# Reshaping a minibinder against a putative gem-associated protein 7

The starting design was a 90-residue minibinder that laid one strand alongside a strand of its target, a putative gem-associated protein 7 from Aspidochirotida. Every structure and binding outcome here is a prediction from modeled complexes, and nothing was measured.

Target sequence, possibly one domain of the protein: MNPNVNNTDQEDRAFLRRRFLQCLVAQRNEAAVFRMHNGLVVNAKFGTMDIDFLRIHVSALETPMGIVPEAIIRTRDIISFAFPSTP

Starting binder: MKVDFDEEEKEILKKFKGEILLHIPIEGIKKLLEDENGKLFPEGMKAEFTDKKGNPIWVPITPKDIENNDPKEIIKIAVKKAAKILEELQ

In silico complex, binder last:
Amino acid sequence: MNPNVNNTDQEDRAFLRRRFLQCLVAQRNEAAVFRMHNGLVVNAKFGTMDIDFLRIHVSALETPMGIVPEAIIRTRDIISFAFPSTP
Amino acid sequence: MKVDFDEEEKEILKKFKGEILLHIPIEGIKKLLEDENGKLFPEGMKAEFTDKKGNPIWVPITPKDIENNDPKEIIKIAVKKAAKILEELQ
Repeated sequence: MNPNVNNTDQEDRAFLRRRFLQCLVAQRNEAAVFRMHNGLVVNAKFGTMDIDFLRIHVSALETPMGIVPEAIIRTRDIISFAFPSTP
Repeated sequence: MKVDFDEEEKEILKKFKGEILLHIPIEGIKKLLEDENGKLFPEGMKAEFTDKKGNPIWVPITPKDIENNDPKEIIKIAVKKAAKILEELQ
């Protein structure tokens, strides 16, 4: 028995988690659509997610009152978010 | 984001309209970040395509789709899956 069998499984899981987090980093400054628990749909540019997963920093946040240059959206207020893609 | 599709993917995309949306549920991310022994990717990720009639076509994103791909590659995989789903609806 290879003593690293359990370590290999843990390494596979860490690799997949890192890949997803790297995908989010790659989306910096990309358009994003946020579905909120209050039923609103909010458009902004994705910035970064705080390391504690409590906040997402965005820019160019669209509101009825205009464009907010920089803002923070609490993750507890978000159901899901989406990244649009075009050819 | 802008994705450079190959000729096969472009032909598939003629059957759809509008943008392709990669949906990420927050609950899936929370479980990913909190889980020491559980899930290894955000549950509930899916790509949304719009057919020519305006109906959504939902394409689930699996761990295999994420394991070897960046976000643009995930979309390219989803395009091929969407074509198969559309064929099955016909």

Binder residues I20, L22, I24 and I26 formed a ladder of backbone hydrogen bonds with the target's S85, F83, F81 and I79. The binder's second helix set I26, I29, L32 and L33 against a largely hydrophobic surface that included target F20, F53 and F81. Its N-terminal loop lay along the target's tail, while binder L40, P42, M45, E67 and P71 met the target helix spanning R13 to Q27.

## F5I+E27L

By the model's reckoning, F5I+E27L was a far weaker binder than the starting design, which stayed the current lead. Binder F5 had rested on target P87 and E27 had grazed target I79, but neither replacement held a steady contact. Binder V3 and E19 also lost contacts with the target's tail. Loosening there may explain the drop, though the two changes cannot be separated.

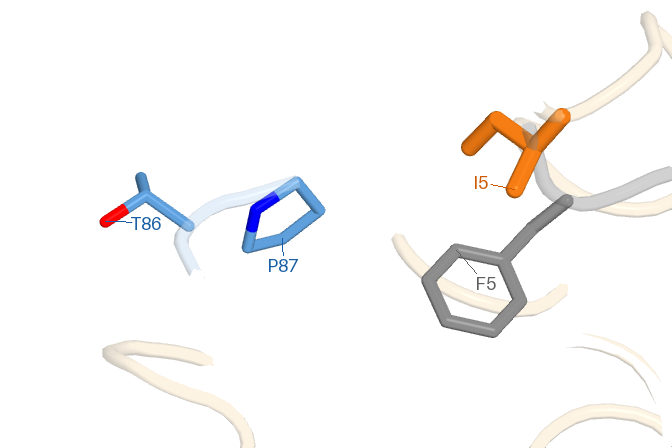
F5I near target T86 and P87, with the old side chain in gray, the new one in orange and target residues in blue. Dashes in these pictures mark polar contacts in a single prediction; some don't hold up in repeat predictions, and the text doesn't count them.

## P42I+K64E

With P42I+K64E, predicted affinity for the target improved. Binder P42 had touched only target F20, whereas isoleucine reached both F20 and L24. Position 64 made no steady contact as either lysine or glutamate. Wider hydrophobic coverage at 42 is a plausible explanation, but neither change was tested alone. Both were carried forward in the new lead.

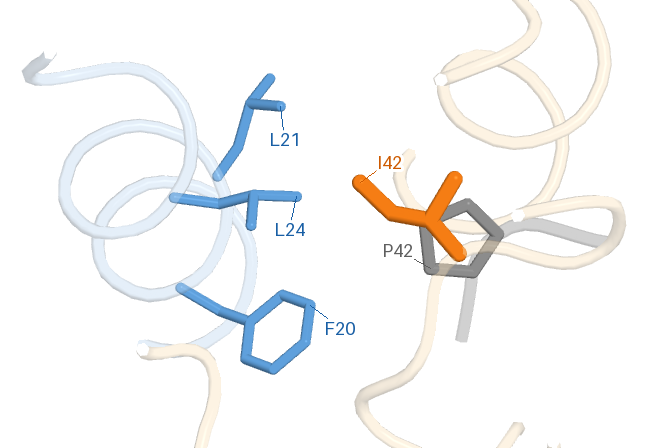
P42I beside target F20, L21 and L24, with the old binder laid onto the new pose.

## V3T+L22I

In silico, the affinity of V3T+L22I fell far below that of the current lead. Threonine at 3 skimmed the target's tail much as valine had, and I22 kept the backbone hydrogen bond to target F83. Nearby, binder M1 lost contacts with target F83 and P84, and binder L21 left target A82. The pair may have disturbed the fit around the strand, and it was dropped.

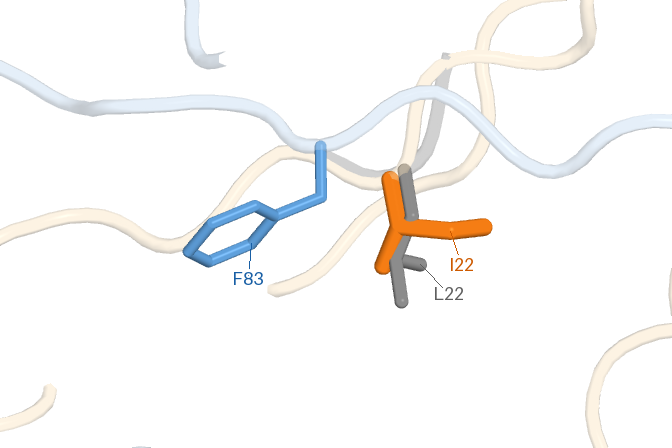
L22I next to target F83.

## D35G

The model rated D35G as good a binder as the current lead. Binder D35, in a loop, had hydrogen-bonded to target R17 through its backbone, while glycine only brushed target R13. Binder L33 picked up a contact with that same R17, perhaps offsetting the loss. The lead kept its aspartate.

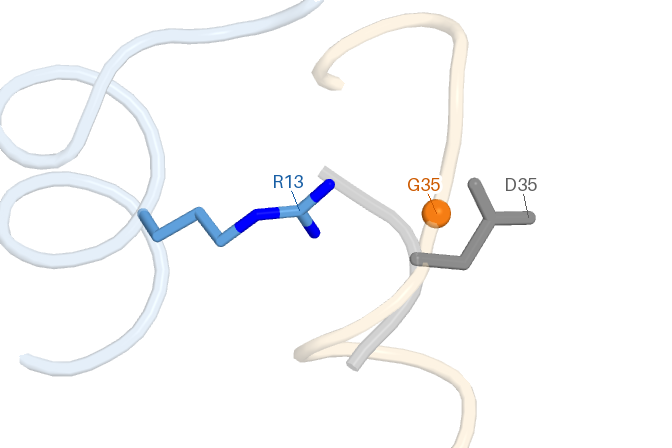
D35G near target R13.

## I29V

Predicted affinity was maintained with I29V. In the binder's second helix, I29 had touched target L21, F53 and F81, and valine, one carbon smaller, retained only F53. The longer reach apparently mattered little, but with no gain the change was not kept.

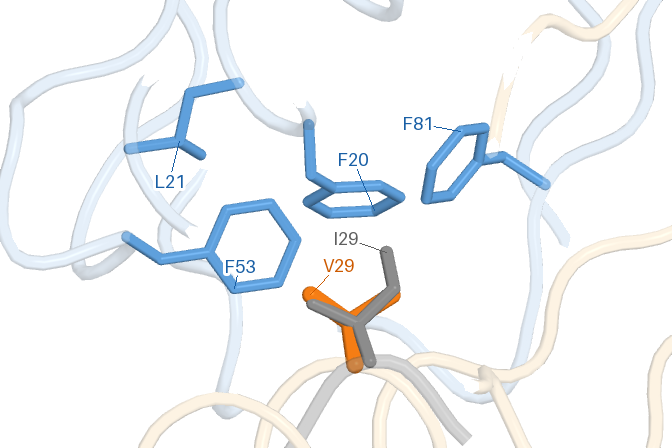
I29V among target F20, L21, F53 and F81.

## L21H

The computed affinity of L21H declined relative to the current lead. On the binder's pairing strand, leucine had lain against target A82, and histidine leaned on target P84 instead. A polar ring may be a poorer partner for alanine's small nonpolar surface. Binder M1, I24 and I26 each lost a hydrophobic contact as well, and leucine stayed.

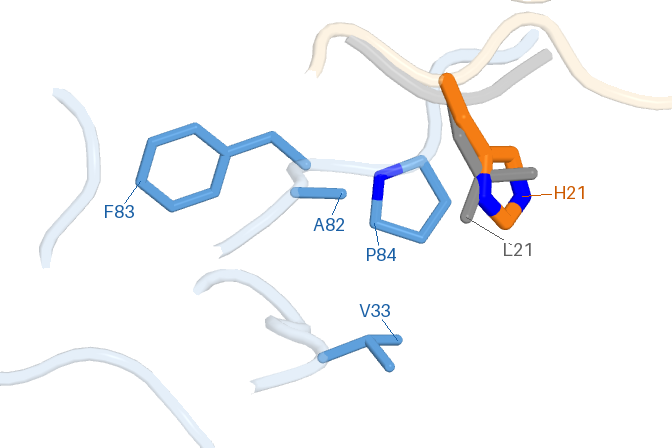
L21H with target V33, A82, F83 and P84.

## M1N+L22I

By the model's reckoning, M1N+L22I bound far more weakly than the current lead. Binder M1 had touched target F83 and S85 and paired its backbone with P84 and T86, whereas asparagine made no steady contact. I22 kept its backbone bond, but binder L21 again lost target A82. Two large declines now shared L22I, making its branch close to the backbone a suspect, although it was never isolated. Neither change was kept.

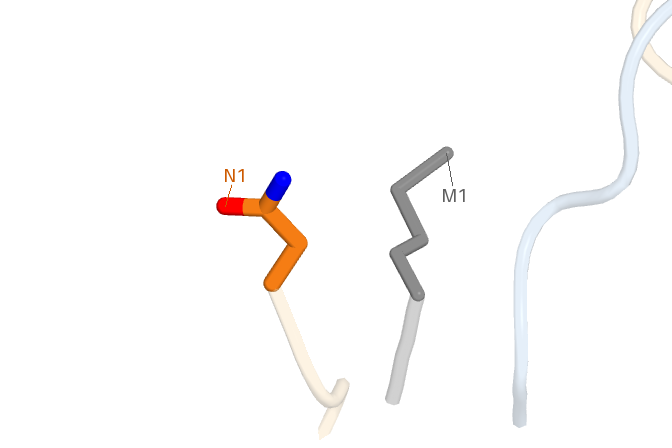
M1N with the old binder laid onto the new pose and no target residue close enough to draw.

## V3F

V3F left predicted affinity about where it was. Binder V3 had only grazed target S85 and T86, and the much larger phenylalanine merely grazed S85. The ring seemed to find no pocket to fill at this edge of the interface, and the lead was unchanged.

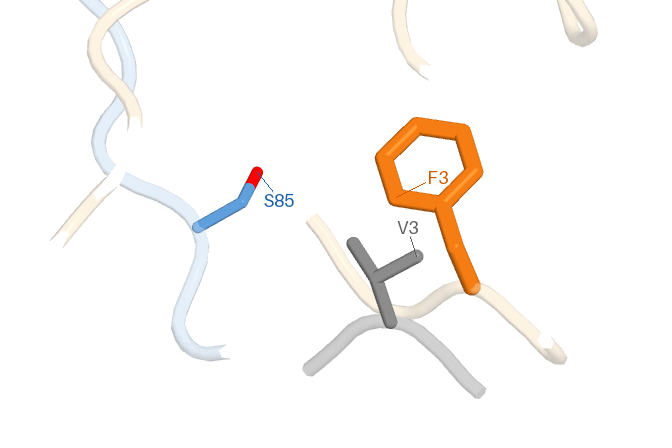
V3F near target S85.

## P71F

In silico, P71F improved on the affinity of the current lead. In that lead, P71 of the binder's fourth helix had touched only target L24. Phenylalanine reached F20, C23, L24 and Q27 on the target's helix, along with F83 on its strand. A broad nonpolar ring probably filled space between the two that compact proline could not. This single change earned the credit and joined P42I+K64E in the lead.

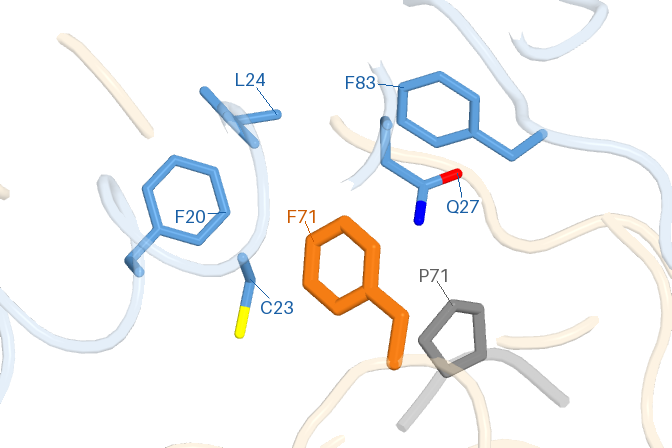
P71F among target F20, C23, L24, Q27 and F83.

## I26V

The model judged I26V an equal of the current lead. Like isoleucine, valine in the binder's second helix nestled against target T75, I78, I79 and F81 and kept the backbone bond to I79. It also touched target F53. The smaller branched side chain appeared to do the same job, and I26 was retained.

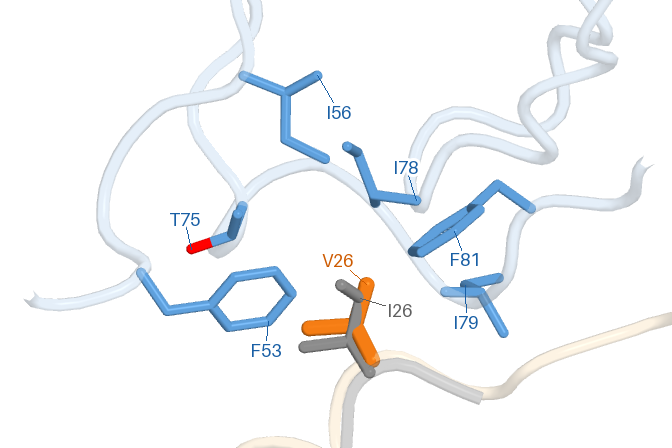
I26V with target F53, I56, T75, I78, I79 and F81.

## E67W+F71Y

Predicted affinity worsened with E67W+F71Y. In the binder's third helix, tryptophan kept glutamate's contacts with target F15, L16 and R19 and added P3 and D12. Tyrosine at 71, however, lost target F20 and L24. Its hydroxyl may sit badly in that nonpolar site, though the bulky tryptophan could also have contributed. The pair was set aside.

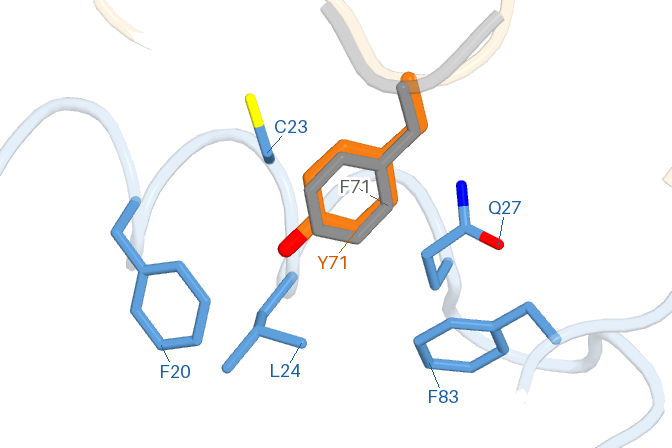
F71Y beside target F20, C23, L24, Q27 and F83.

## L40A

The computed affinity of L40A was on par with the current lead. Leucine in this binder loop had leaned on target R13, and alanine had no steady partner. Meanwhile, binder I26 and I29 gained contact with target F53, so the lost contact was probably either minor or compensated. The lead kept L40.

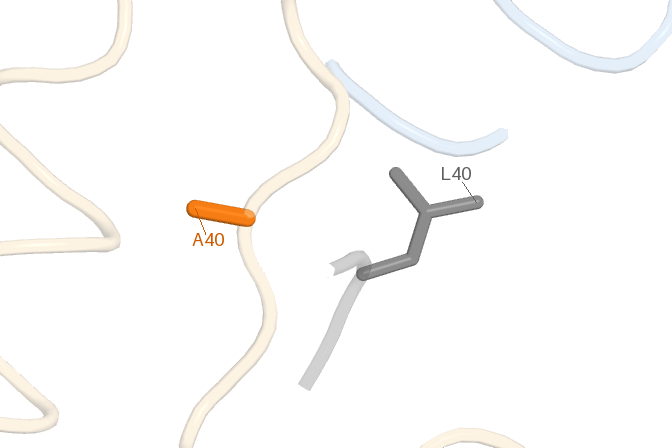
L40A with the old binder laid onto the new pose and no target residue near enough to show.

## F5Y+F71W

By the model's reckoning, F5Y+F71W was a weaker binder than the current lead. Binder Y5 stayed on target P87 and added a hydrogen bond to S85, while W71 touched the same target residues as phenylalanine. Those contacts do not explain the decline. Binder M1, L21 and I24 did lose contacts with target E30, A82 and F20, respectively, so the larger rings may have nudged the pose. Neither was adopted.

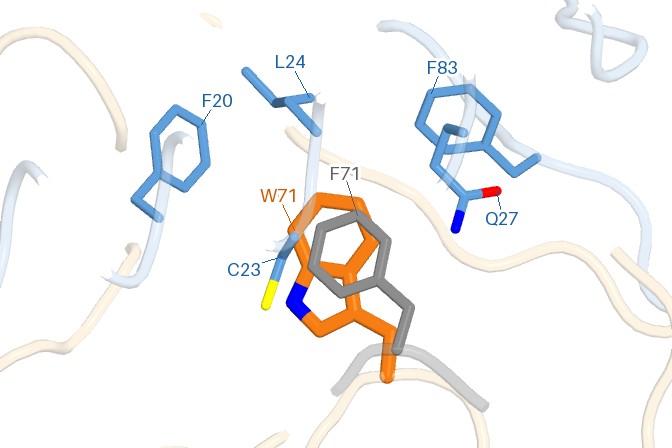
F71W beside target F20, C23, L24, Q27 and F83.

## I26N

With I26N, predicted affinity for the target dropped. Asparagine preserved the backbone bond to target I79 and added a hydrogen bond to the backbone of T75, but it no longer packed against I79 or F81. Since similarly sized valine had been tolerated, polarity was the likely problem: the new bond seemingly could not repay the lost hydrophobic packing. Isoleucine stayed.

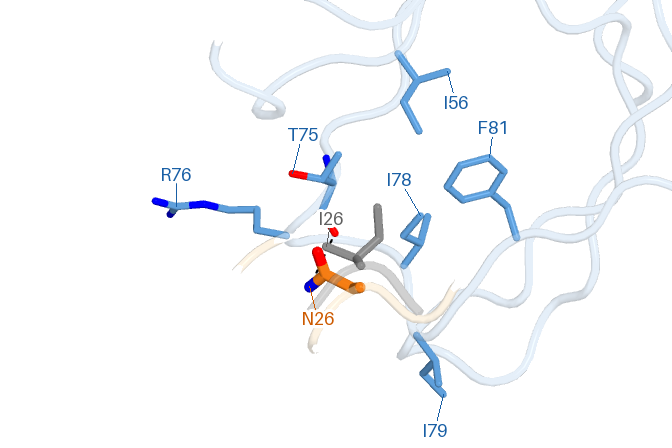
I26N with target I56, T75, R76, I78, I79 and F81.

## M1P+I26V

In silico, M1P+I26V matched the affinity of the current lead. Proline gave up methionine's contacts with target E30, P84 and S85 but held the backbone bond to T86, and V26 reproduced isoleucine's contacts. The methionine side chain therefore looked dispensable, at least in this lead, which remained unchanged.

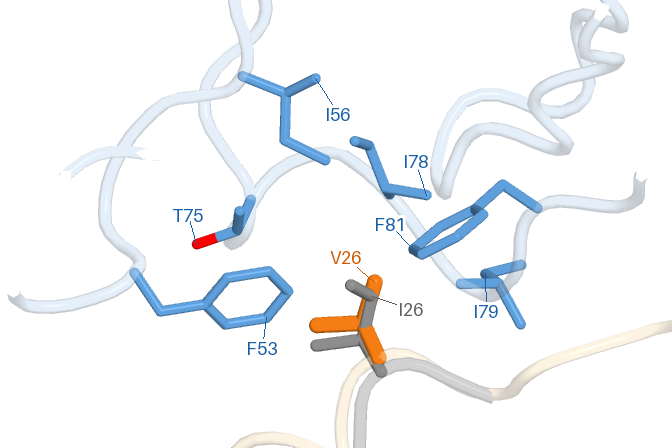
I26V, made alongside M1P, with target F53, I56, T75, I78, I79 and F81.

## I29V+P63A

The model found I29V+P63A about as good a binder as the current lead. Valine at 29 kept target F20 and traded F81 for M49 and F53. In the binder's third helix, alanine settled against target L16, which proline had only brushed. These exchanges of nonpolar contacts appeared to balance, and neither change was carried forward.

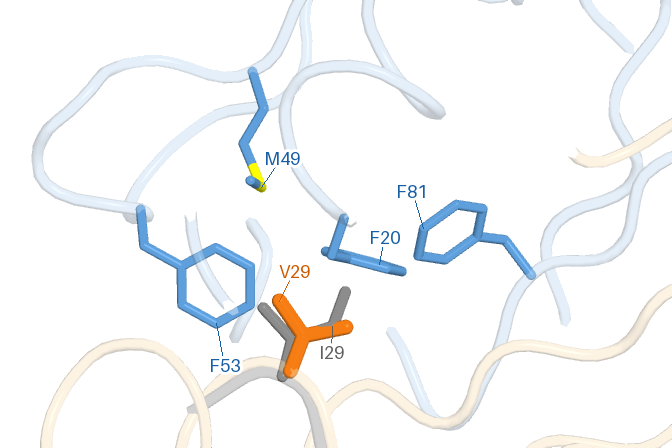
I29V among target F20, M49, F53 and F81.

## F5Y

Predicted affinity held steady with F5Y alone. Tyrosine rested on target P87 as phenylalanine had, this time without its hydrogen bond to S85, and the lead kept F5. Either ring seemed to suit the proline, which points to F71W as the likelier cause of the decline with F5Y+F71W.

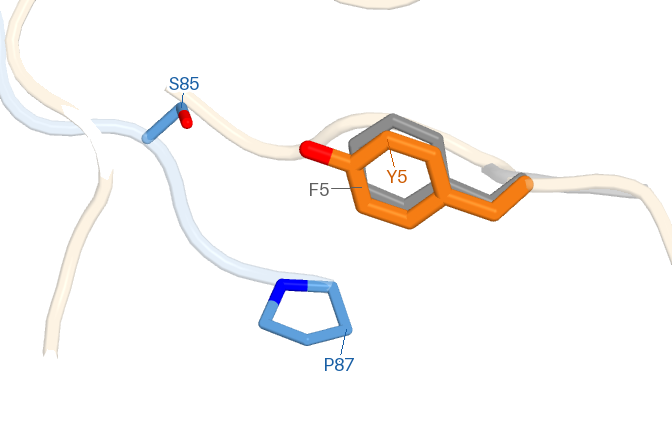
F5Y near target S85 and P87.

## The best design: P42I+K64E+P71F

The best design carried P42I+K64E+P71F. It was predicted to bind far better than the starting design, and its interface was modeled with confidence.

Final binder: MKVDFDEEEKEILKKFKGEILLHIPIEGIKKLLEDENGKLFIEGMKAEFTDKKGNPIWVPITPEDIENNDFKEIIKIAVKKAAKILEELQ

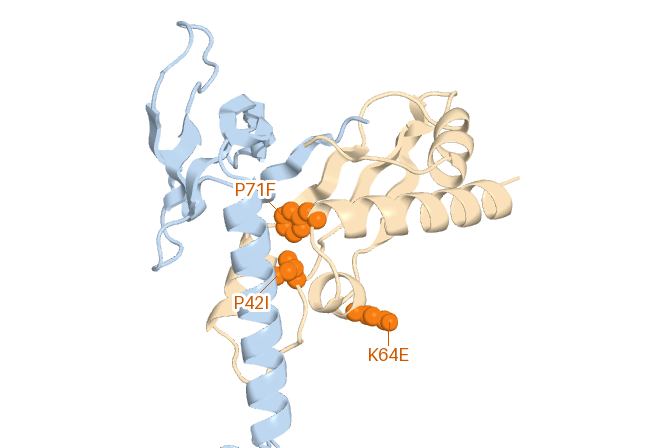
The final complex, with the target in pale blue, the binder in pale orange and binder I42, E64 and F71 as orange spheres.

## What this target wants from a binder

The predictions favor a binder whose positions 20, 22, 24 and 26 pair backbone to backbone with target I79 through S85, with nonpolar side chains covering the adjoining surface around target F20. The clearest preference is phenylalanine at binder position 71, bridging the target's helix and F83. Isoleucine at 42 also covers target F20, though its benefit was seen only together with K64E.

Elsewhere on the binder, the models favor leucine at 21 and accept isoleucine or valine at 26 and 29. Phenylalanine or tyrosine at 5 serves to cover target P87. The loops leave some freedom, since M1P, V3F, D35G and L40A were all tolerated.

The predictions argue against histidine at binder position 21 and asparagine at 26. Tyrosine or tryptophan at 71, isoleucine at 5 or 22, and asparagine at 1 also deserve caution, although each appeared only alongside another change. An added hydrogen bond or a larger ring was no guarantee of better predicted binding, and the models generally favor a close nonpolar fit beside an undisturbed strand.